The binder covered a mostly helical surface of an aldolase from Alphaproteobacteria. Two helical stretches presented a patch of phenylalanines and aliphatic side chains, bordered by several basic residues and by an acidic run that continued into a loop.

Target sequence: MSTFDDRERAHESKFALDAELRFKAEARRNRLLGEWAAGLLGKTGDEARTYALTVVSSDFDEPGEEDVFRKISADLAGKADEATIRARMAECRAEARRQILEEI

The binder was a nanobody, numbered here sequentially along its chain rather than by an antibody scheme.

Starting sequence: QVQLVESGGGVVQPGRSLRLSCAASGFTSKYYIMGWYRQAPGKQRELVASIRGRKDIKNYADSVKGRFTISRDNSKNTMYLQMNSLKPEDTAVYYCARFELNDTEDIDVEFYWGQGTQVTVSS

Computed backbone of the complex, before any changes:
């Protein structure tokens, strides 16, 4: 069986080659990030879902991780610093890919 | 009920131009991305160009930058791909694609594809 590192390389290759999977993973990442940020904002239930939707939908207007970072950074002013947000975005990227691949 | 219909493909000589159209009908979501993908025999489907958002933000594959232009006419629900300076390497089936946000139950993305239109560039 492949090692953990070999599995990660296989995941990156699959997402590099399949644009549908890439879009699914980007949306999932933004949902996970939005859910995390909603928690820091004290939101629960429907409020948290609505907030996460704003994070996902923002990427449909403007592409790129920097636009998402700017939104999250502004919303979390005083609750998380930029390094924390960047680290969380990276964690969400990896987790989103894992989740999407398990669902196919 | 929802539908994407491509048109405008054909056989042309190298250096010539074609314009592809993609007519969309039945869609109601306001958050979506439209794009053109292509697939040559024996190759994987690849992004050619995409267009998104209220500002029509465009993205192009490196292999087509400066030659191809994506655009859309929202009054006709139609997206276009102007393909100039065509090369044999552009020979492929071209697919219209729409990726839209579904927010009814879970936040997720839905994908819709047209049937494809053949573009052949040969002497």
């Amino acid at each position: 069986m492949s090692t953990f590192d070999d599995r990660e390389r296989a995941h990156e290759s699959k997402f590099a080659l399949d644009a549908e999977l890439r879009f699914k993973a980007e949306a999932r990442r933004n949902r996970l990030l939005g859910e995390w940020a909603a928690g820091l904002l004290g939101k629960t239930g429907d409020e948290a879902r609505t907030y996460a939707l704003t994070v996902v939908s923002s990427d449909f207007d403007e592409p790129g991780e920097e636009d998402v970072f700017r939104k999250i950074s502004a919303d979390l002013a005083g609750k998380a610093d930029e390094a924390t947000i960047r680290a969380r975005m990276a964690e969400c990227r990896a987790e989103a890919r894992r989740q999407i691949l398990e669902e196919i | 009920q929802v539908q994407l219909v491509e048109s405008g493909g054909g056989v042309v000589q190298p250096g010539r131009s074609l314009r592809l159209s993609c007519a969309a009908s039945g869609f109601t979501s306001k958050y979506y991305i439209m794009g053109w993908y292509r697939q040559a025999p024996g190759k994987q489907r690849e992004l050619v160009a995409s267009i998104r958002g209220r500002k029509d933000i465009k993205n192009y594959a490196d292999s087509v930058k400066g030659r191809f232009t994506i655009s859309r006419d929202n009054s006709k629900n139609t997206m276009y791909l102007q393909m100039n300076s065509l090369k044999p390497e552009d020979t492929a089936v071209y697919y219209c694609a729409r990726f839209e946000l579904n927010d009814t139950e879970d936040i997720d993305v839905e994908f819709y594809w047209g049937q494809g239109t053949q573009v052949t560039v040969s002497s």

All structures were predicted, and every effect on binding was estimated from those models rather than measured.

At the start, CDR3 laid Leu101 and Ile107 against the target helix bearing Leu53 and Val56. Ile33 of CDR1 touched the target's Phe23 and Phe60, while CDR2 faced the acidic run. Each variant was made from the best design so far, the reference, and compared with it.

The first variant combined Leu101 to Thr with Ile107 to Tyr. Leu101 had rested on the target's Leu53, Val56, Ser57 and Phe60, and Ile107 on its Arg31, Arg49, Ala52, Leu53 and Val56. The pair ranked worse. Tyr107 found a hydrogen bond to target Glu35, but neither new residue reached Leu53 or Val56, and the loop's backbone bonds to Arg49 disappeared. A polar contact was probably poor compensation for uncovering that hydrophobic surface.

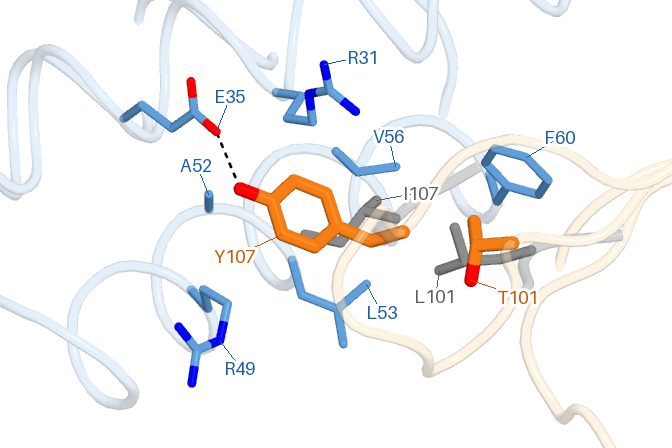
Ile107 to Tyr and Leu101 to Thr, with old side chains gray, new ones orange, and target residues including Glu35, Leu53 and Val56 blue. In every panel, a dashed line is a polar contact in that particular model; a bond that most other predictions lack is treated as absent in the text.

Next came Tyr32 to His in CDR1 and Arg54 to Gln in CDR2. Tyr32 had only grazed target Phe60, whereas Arg54 had formed a salt bridge with target Asp61. The ranking hardly moved. His32 remained marginal and Gln54 had no lasting partner, which suggested that the bridge was dispensable, as solvent-exposed ion pairs often are.

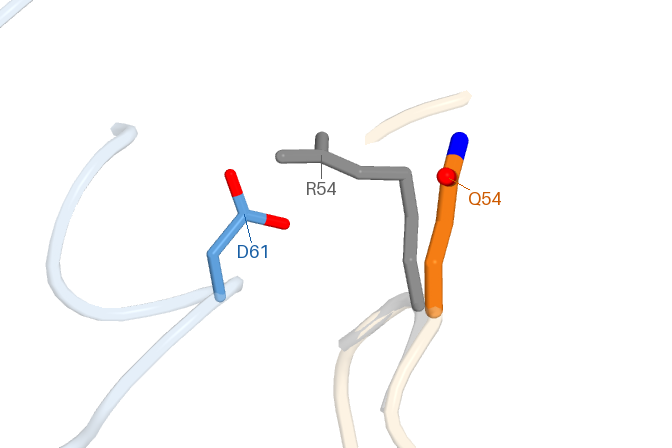
Arg54 to Gln beside target Asp61.

Tyr32 to Leu was then paired with Asp106 to Tyr, at a CDR3 position that had brushed the target's Arg31 and Arg49. These replacements were expected to hurt. Neither new side chain engaged the target appreciably, and contacts shifted along CDR3: Asp108 gained a salt bridge to target Arg28, while Glu105 lost its backbone bond to Arg49. The cost may have come indirectly, through the shape of the loops.

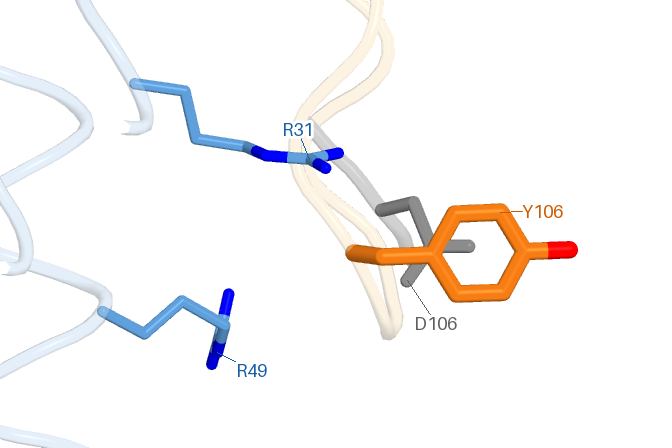
Asp106 to Tyr near target Arg31 and Arg49.

Another variant carried Ile33 to Arg and Arg52 to Tyr. Ile33 had lain against the two target phenylalanines, and Arg52 of CDR2 had touched target Pro63 and bonded to the backbone of Asp59. It ranked about level with the reference and was not kept. Arg33 retained both aromatic contacts and formed salt bridges with target Glu26 and Asp59, while Tyr52 lay along the acidic loop. CDR3 lost backbone bonds to target Arg31 and Arg49, perhaps cancelling those gains.

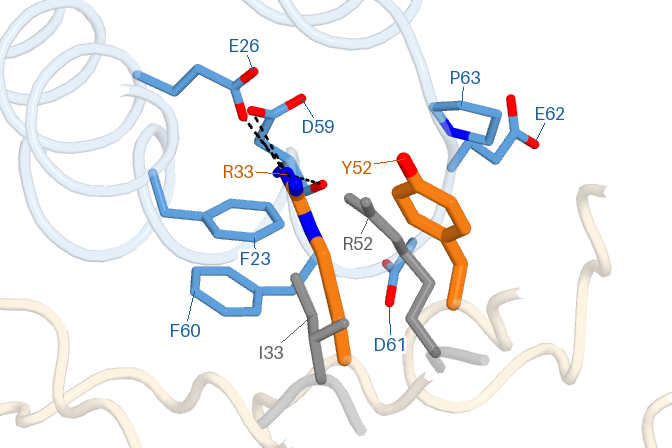
Arg52 to Tyr and Ile33 to Arg among target Phe23, Glu26 and Asp59 through Pro63.

Phe111 to Glu, near the end of CDR3, removed a ring that had contacted the target's Glu20, Phe23 and Lys24. This variant ranked better and became the reference. Glu111 formed a salt bridge with Lys24, despite sitting close to the like charge of Glu20. Framework Tyr37 also gained hydrogen bonds to target Asp18 and the Glu20 backbone, so the benefit may have owed as much to the binder settling differently without the ring as to the new charge.

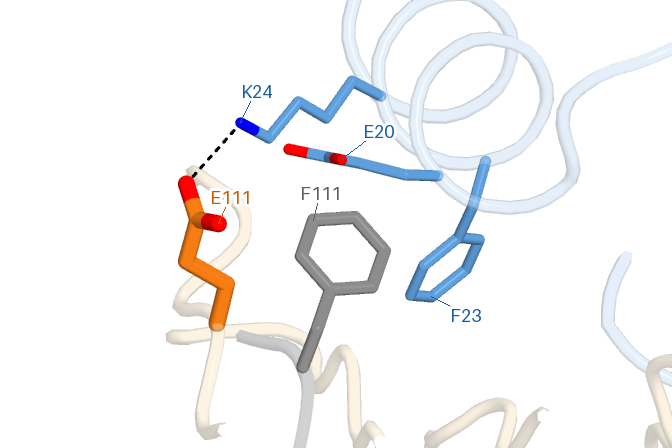
Phe111 to Glu with target Glu20, Phe23 and Lys24.

With Glu111 in place, CDR3 received Leu101 to Ile and Glu110 to Lys. Leu101 now leaned on target Val56, and Glu110 had no consistent contact. No real change was predicted. Ile101 kept Val56 and reached target Phe23, while Lys110 stayed unengaged. A similar hydrophobic side chain and a charge reversal outside the contact surface apparently disturbed little.

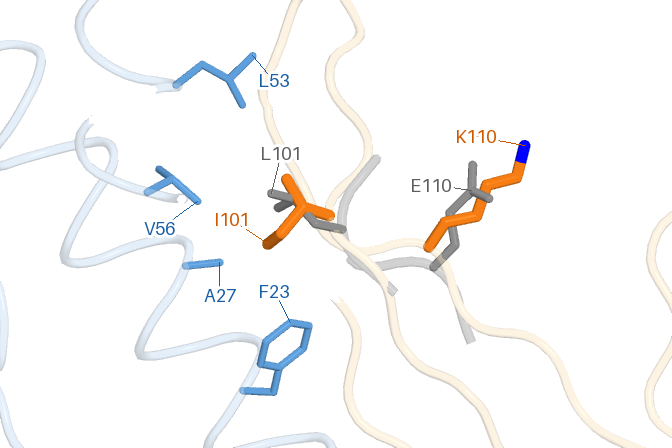
Leu101 to Ile and Glu110 to Lys, with target Phe23, Ala27, Leu53 and Val56.

In CDR2, Arg52 to Tyr was combined with Ile57 to Ser. In this reference Arg52 formed a salt bridge with target Glu26 and a hydrogen bond to the Phe60 backbone, while Ile57 skimmed the target's Asp61 and Pro63. The variant ranked far worse. Tyr52 contacted the target's Phe23, Phe60 and Glu62 and still bonded to its backbone, and the new serine remained peripheral. Losing the positive charge opposite Glu26 was a plausible cause, although the two replacements were not separated.

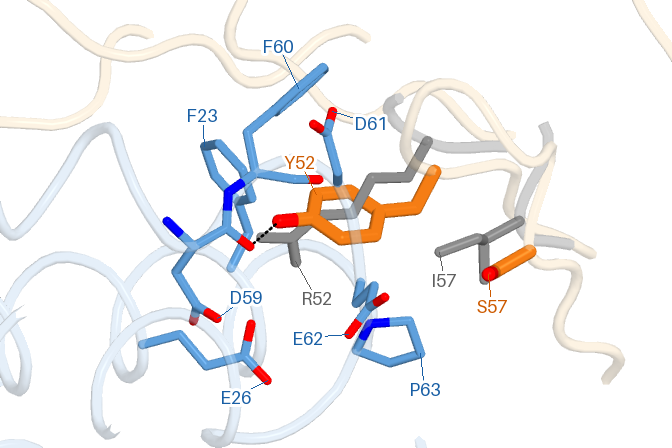
Arg52 to Tyr and Ile57 to Ser, with target Phe23, Glu26 and Asp59 through Pro63.

Ile33 to Arg was then made alone, where the isoleucine had been resting on target Phe23. It was expected to hurt badly. The binder could no longer be placed reliably, so there were no new contacts to interpret. Presumably a long, charged side chain was hard to fit against the aromatic patch in this background.

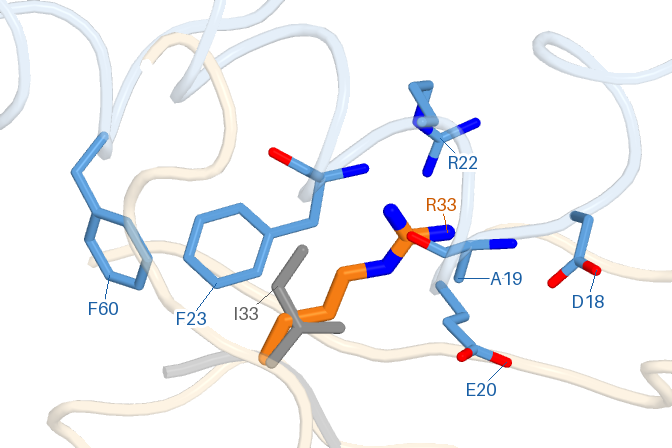
Ile33 to Arg, overlaid on the reference pose, with target residues including Ala19, Arg22, Phe23 and Phe60.

Asp103 to Thr and Glu105 to Gly altered two acidic CDR3 residues, the first touching target Leu53 and the second just within reach of target Arg49. Together they ranked better, and both were carried forward. Thr103 kept the Leu53 contact, and both new residues bonded to Arg49 through their backbones, restoring interactions seen in the starting design. Glycine's flexibility may have eased that fit, but neither replacement could be credited alone.

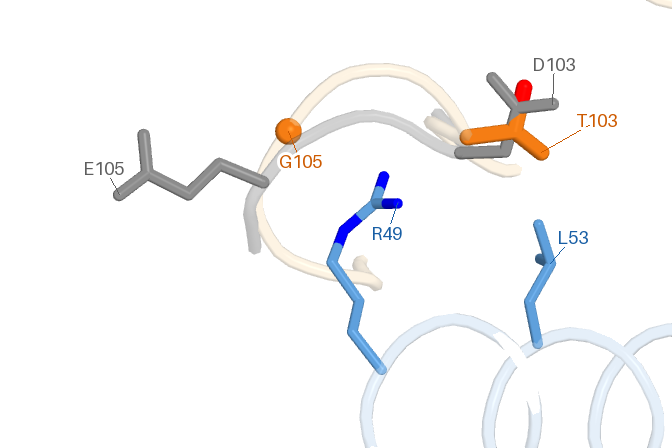
Asp103 to Thr and Glu105 to Gly beside target Arg49 and Leu53.

On the new reference, Ile33 to Arg came with Leu101 to Ile. Ile33 had contacted the target's Ala19, Phe23 and Phe60, and Leu101 its Val56. The result ranked far worse. Ile101 preserved its contact, but Arg33 gave up Ala19 and Phe60 while pairing with target Glu26, and binder Tyr37 lost its hydrogen bonds. The arginine was the likelier cause, given its earlier effect alone.

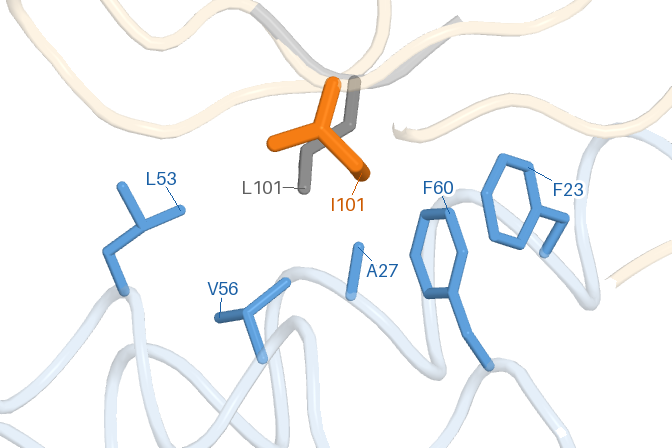
Leu101 to Ile among target Phe23, Ala27, Leu53, Val56 and Phe60.

Within CDR1, Tyr31 to His was coupled with Ile33 to Arg. Tyr31 had covered the target's Ser57 and Phe60, next to the hydrophobic contacts of Ile33. This combination was expected to hurt severely. It yielded no dependable binding arrangement, as with Arg33 alone, and so revealed little about the histidine.

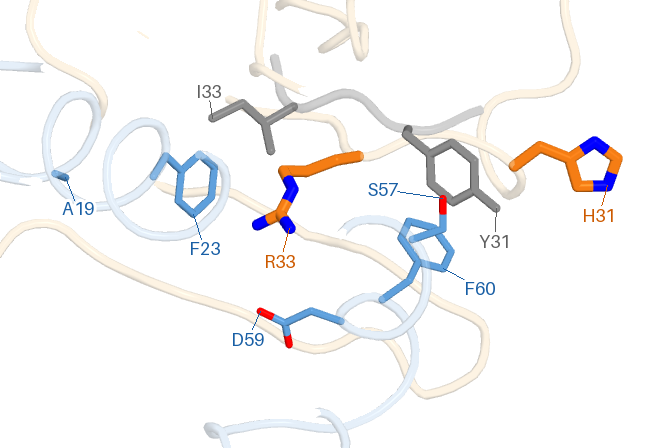
Ile33 to Arg and Tyr31 to His, with target Ala19, Phe23, Ser57, Asp59 and Phe60.

Ile33 to Arg was also tested singly on this reference, removing the side chain that met target Ala19, Phe23 and Phe60. Again the ranking was far worse and the binder's placement uncertain. The arginine was therefore enough by itself to produce a large predicted loss.

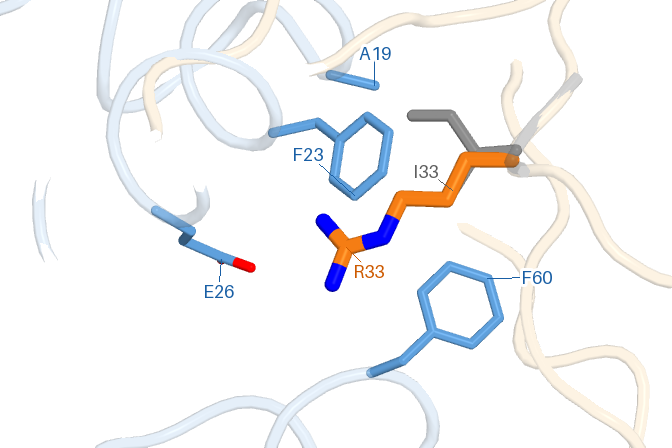
Ile33 to Arg, superimposed on the reference pose, with target Ala19, Phe23, Glu26 and Phe60.

The following variant joined Ile33 to Arg with Arg52 to Phe, changing both that hydrophobic contact and the binder's link to target Glu26 and the Phe60 backbone. It too ranked far worse. Arg33 took over the Glu26 salt bridge but lost Phe60, Phe52 touched only target Pro63, and binder Tyr37 lost its hydrogen bonds. Crowding between two arginines thus seemed insufficient to explain the trouble with Arg33.

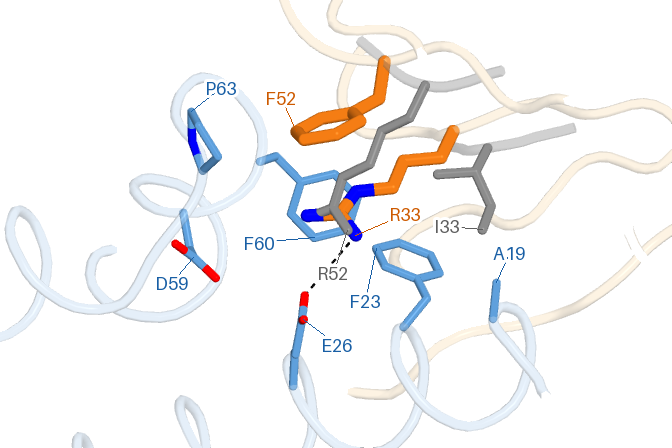
Arg52 to Phe and Ile33 to Arg, with target residues including Phe23, Glu26, Phe60 and Pro63.

Leu101 to Ile was next examined on its own, at the contact with target Val56. The ranking was essentially unchanged, and leucine stayed. Ile101 held Val56 and added target Phe23, while binder Arg52 no longer leaned on Phe60. Either aliphatic side chain appeared to serve.

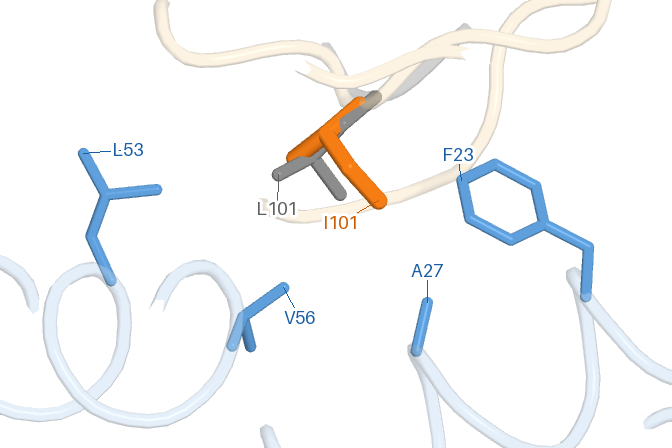
Leu101 to Ile near target Phe23, Ala27, Leu53 and Val56.

Tyr31 to His was then combined with Glu111 to Val. Tyr31 had lain on target Ser57 and Phe60, and Glu111 had paired with target Lys24 close to Glu20. The pair was expected to help and became the reference. His31 kept Ser57 and hydrogen-bonded to target Asp61, and the binder's Lys55 and Ile57 gained contact with Glu62. Val111 scarcely reached Lys24, giving up the salt bridge but also the repulsion from Glu20. Either replacement could have supplied the gain.

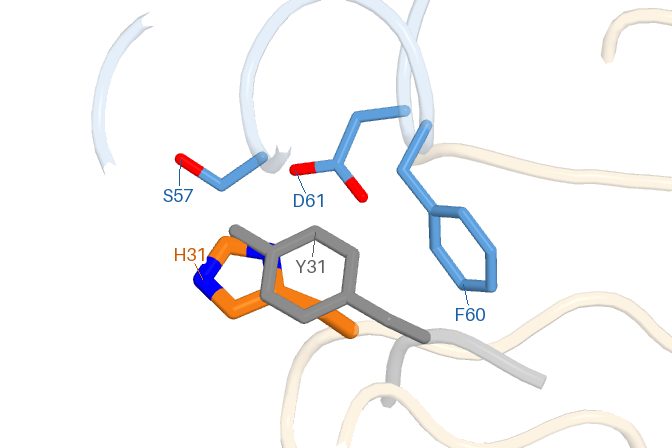
Tyr31 to His with target Ser57, Phe60 and Asp61.

Tyr32 to His and Arg52 to Glu followed. Tyr32 was still at the fringe of target Phe60, whereas Arg52 touched the target's Phe23 and Pro63 and bonded to Glu26 and the Phe60 backbone. This variant ranked far worse. Glu52 retained only Pro63, and binder Lys55 lost its salt bridge to target Glu62. Since His32 had been tolerated earlier, the likely cause was a carboxylate facing an already acidic surface.

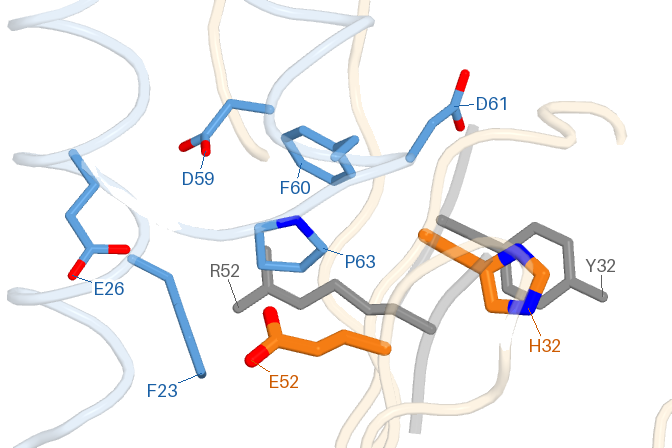
Arg52 to Glu and Tyr32 to His, with target residues including Glu26, Asp59, Phe60 and Pro63.

Ile33 to Arg was made in this background as well, where the isoleucine touched target Phe23 and Phe60. It was expected to hurt greatly. Arg33 kept both contacts and bonded to target Glu26 and the Phe60 backbone, but binder Arg52 lost those very bonds. Here the new arginine seemed to displace the existing one, adding charge without adding a polar partner.

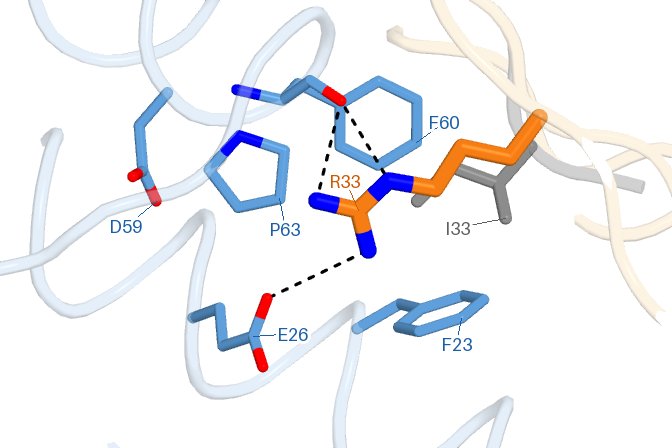
Ile33 to Arg among target Phe23, Glu26, Asp59, Phe60 and Pro63.

The best design overall carried Tyr31 to His, Asp103 to Thr, Glu105 to Gly and Phe111 to Val, the last by way of Glu. It ranked far better than the start, and its interface was predicted with confidence.

Final sequence: QVQLVESGGGVVQPGRSLRLSCAASGFTSKHYIMGWYRQAPGKQRELVASIRGRKDIKNYADSVKGRFTISRDNSKNTMYLQMNSLKPEDTAVYYCARFELNTTGDIDVEVYWGQGTQVTVSS

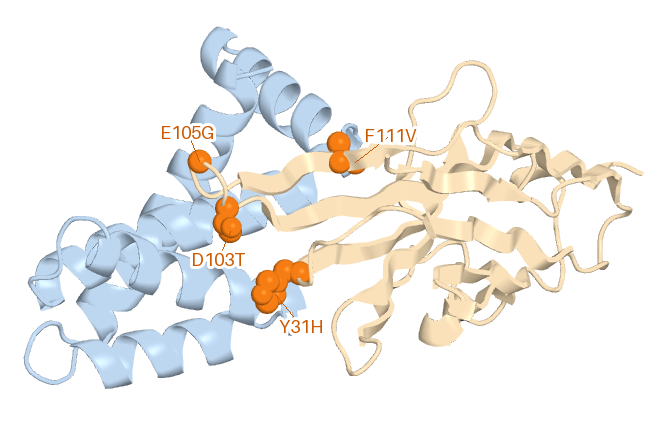
The final complex, with the target pale blue, the binder pale orange and side chains that differ from the start as orange spheres.

The predictions favored a hydrophobic center, with binder Ile33 on the target's Phe23 and Phe60, Leu or Ile at 101 against Val56, and Ile107 over Ala52, Leu53 and Val56. Beside it they favored an arginine at binder position 52, reaching target Glu26 and the Phe60 backbone. At the edges, the preferred pairs were Thr103 with Gly105, whose backbones engaged target Arg49, and His31 with Val111, which supplied a hydrogen bond to target Asp61 and a small neutral side chain near Lys24. Binder positions 54 and 110 appeared more forgiving.

The main things to avoid were Arg at binder position 33 and an acidic or aromatic residue at 52. Arg33 and Tyr52 were tolerated only together in the starting background, and every later variant at either position ranked far worse. Thr101 with Tyr107, and Leu32 with Tyr106, were also disfavored. In these models, a new salt bridge or hydrogen bond was a poor guide unless the neighboring contacts were weighed with it.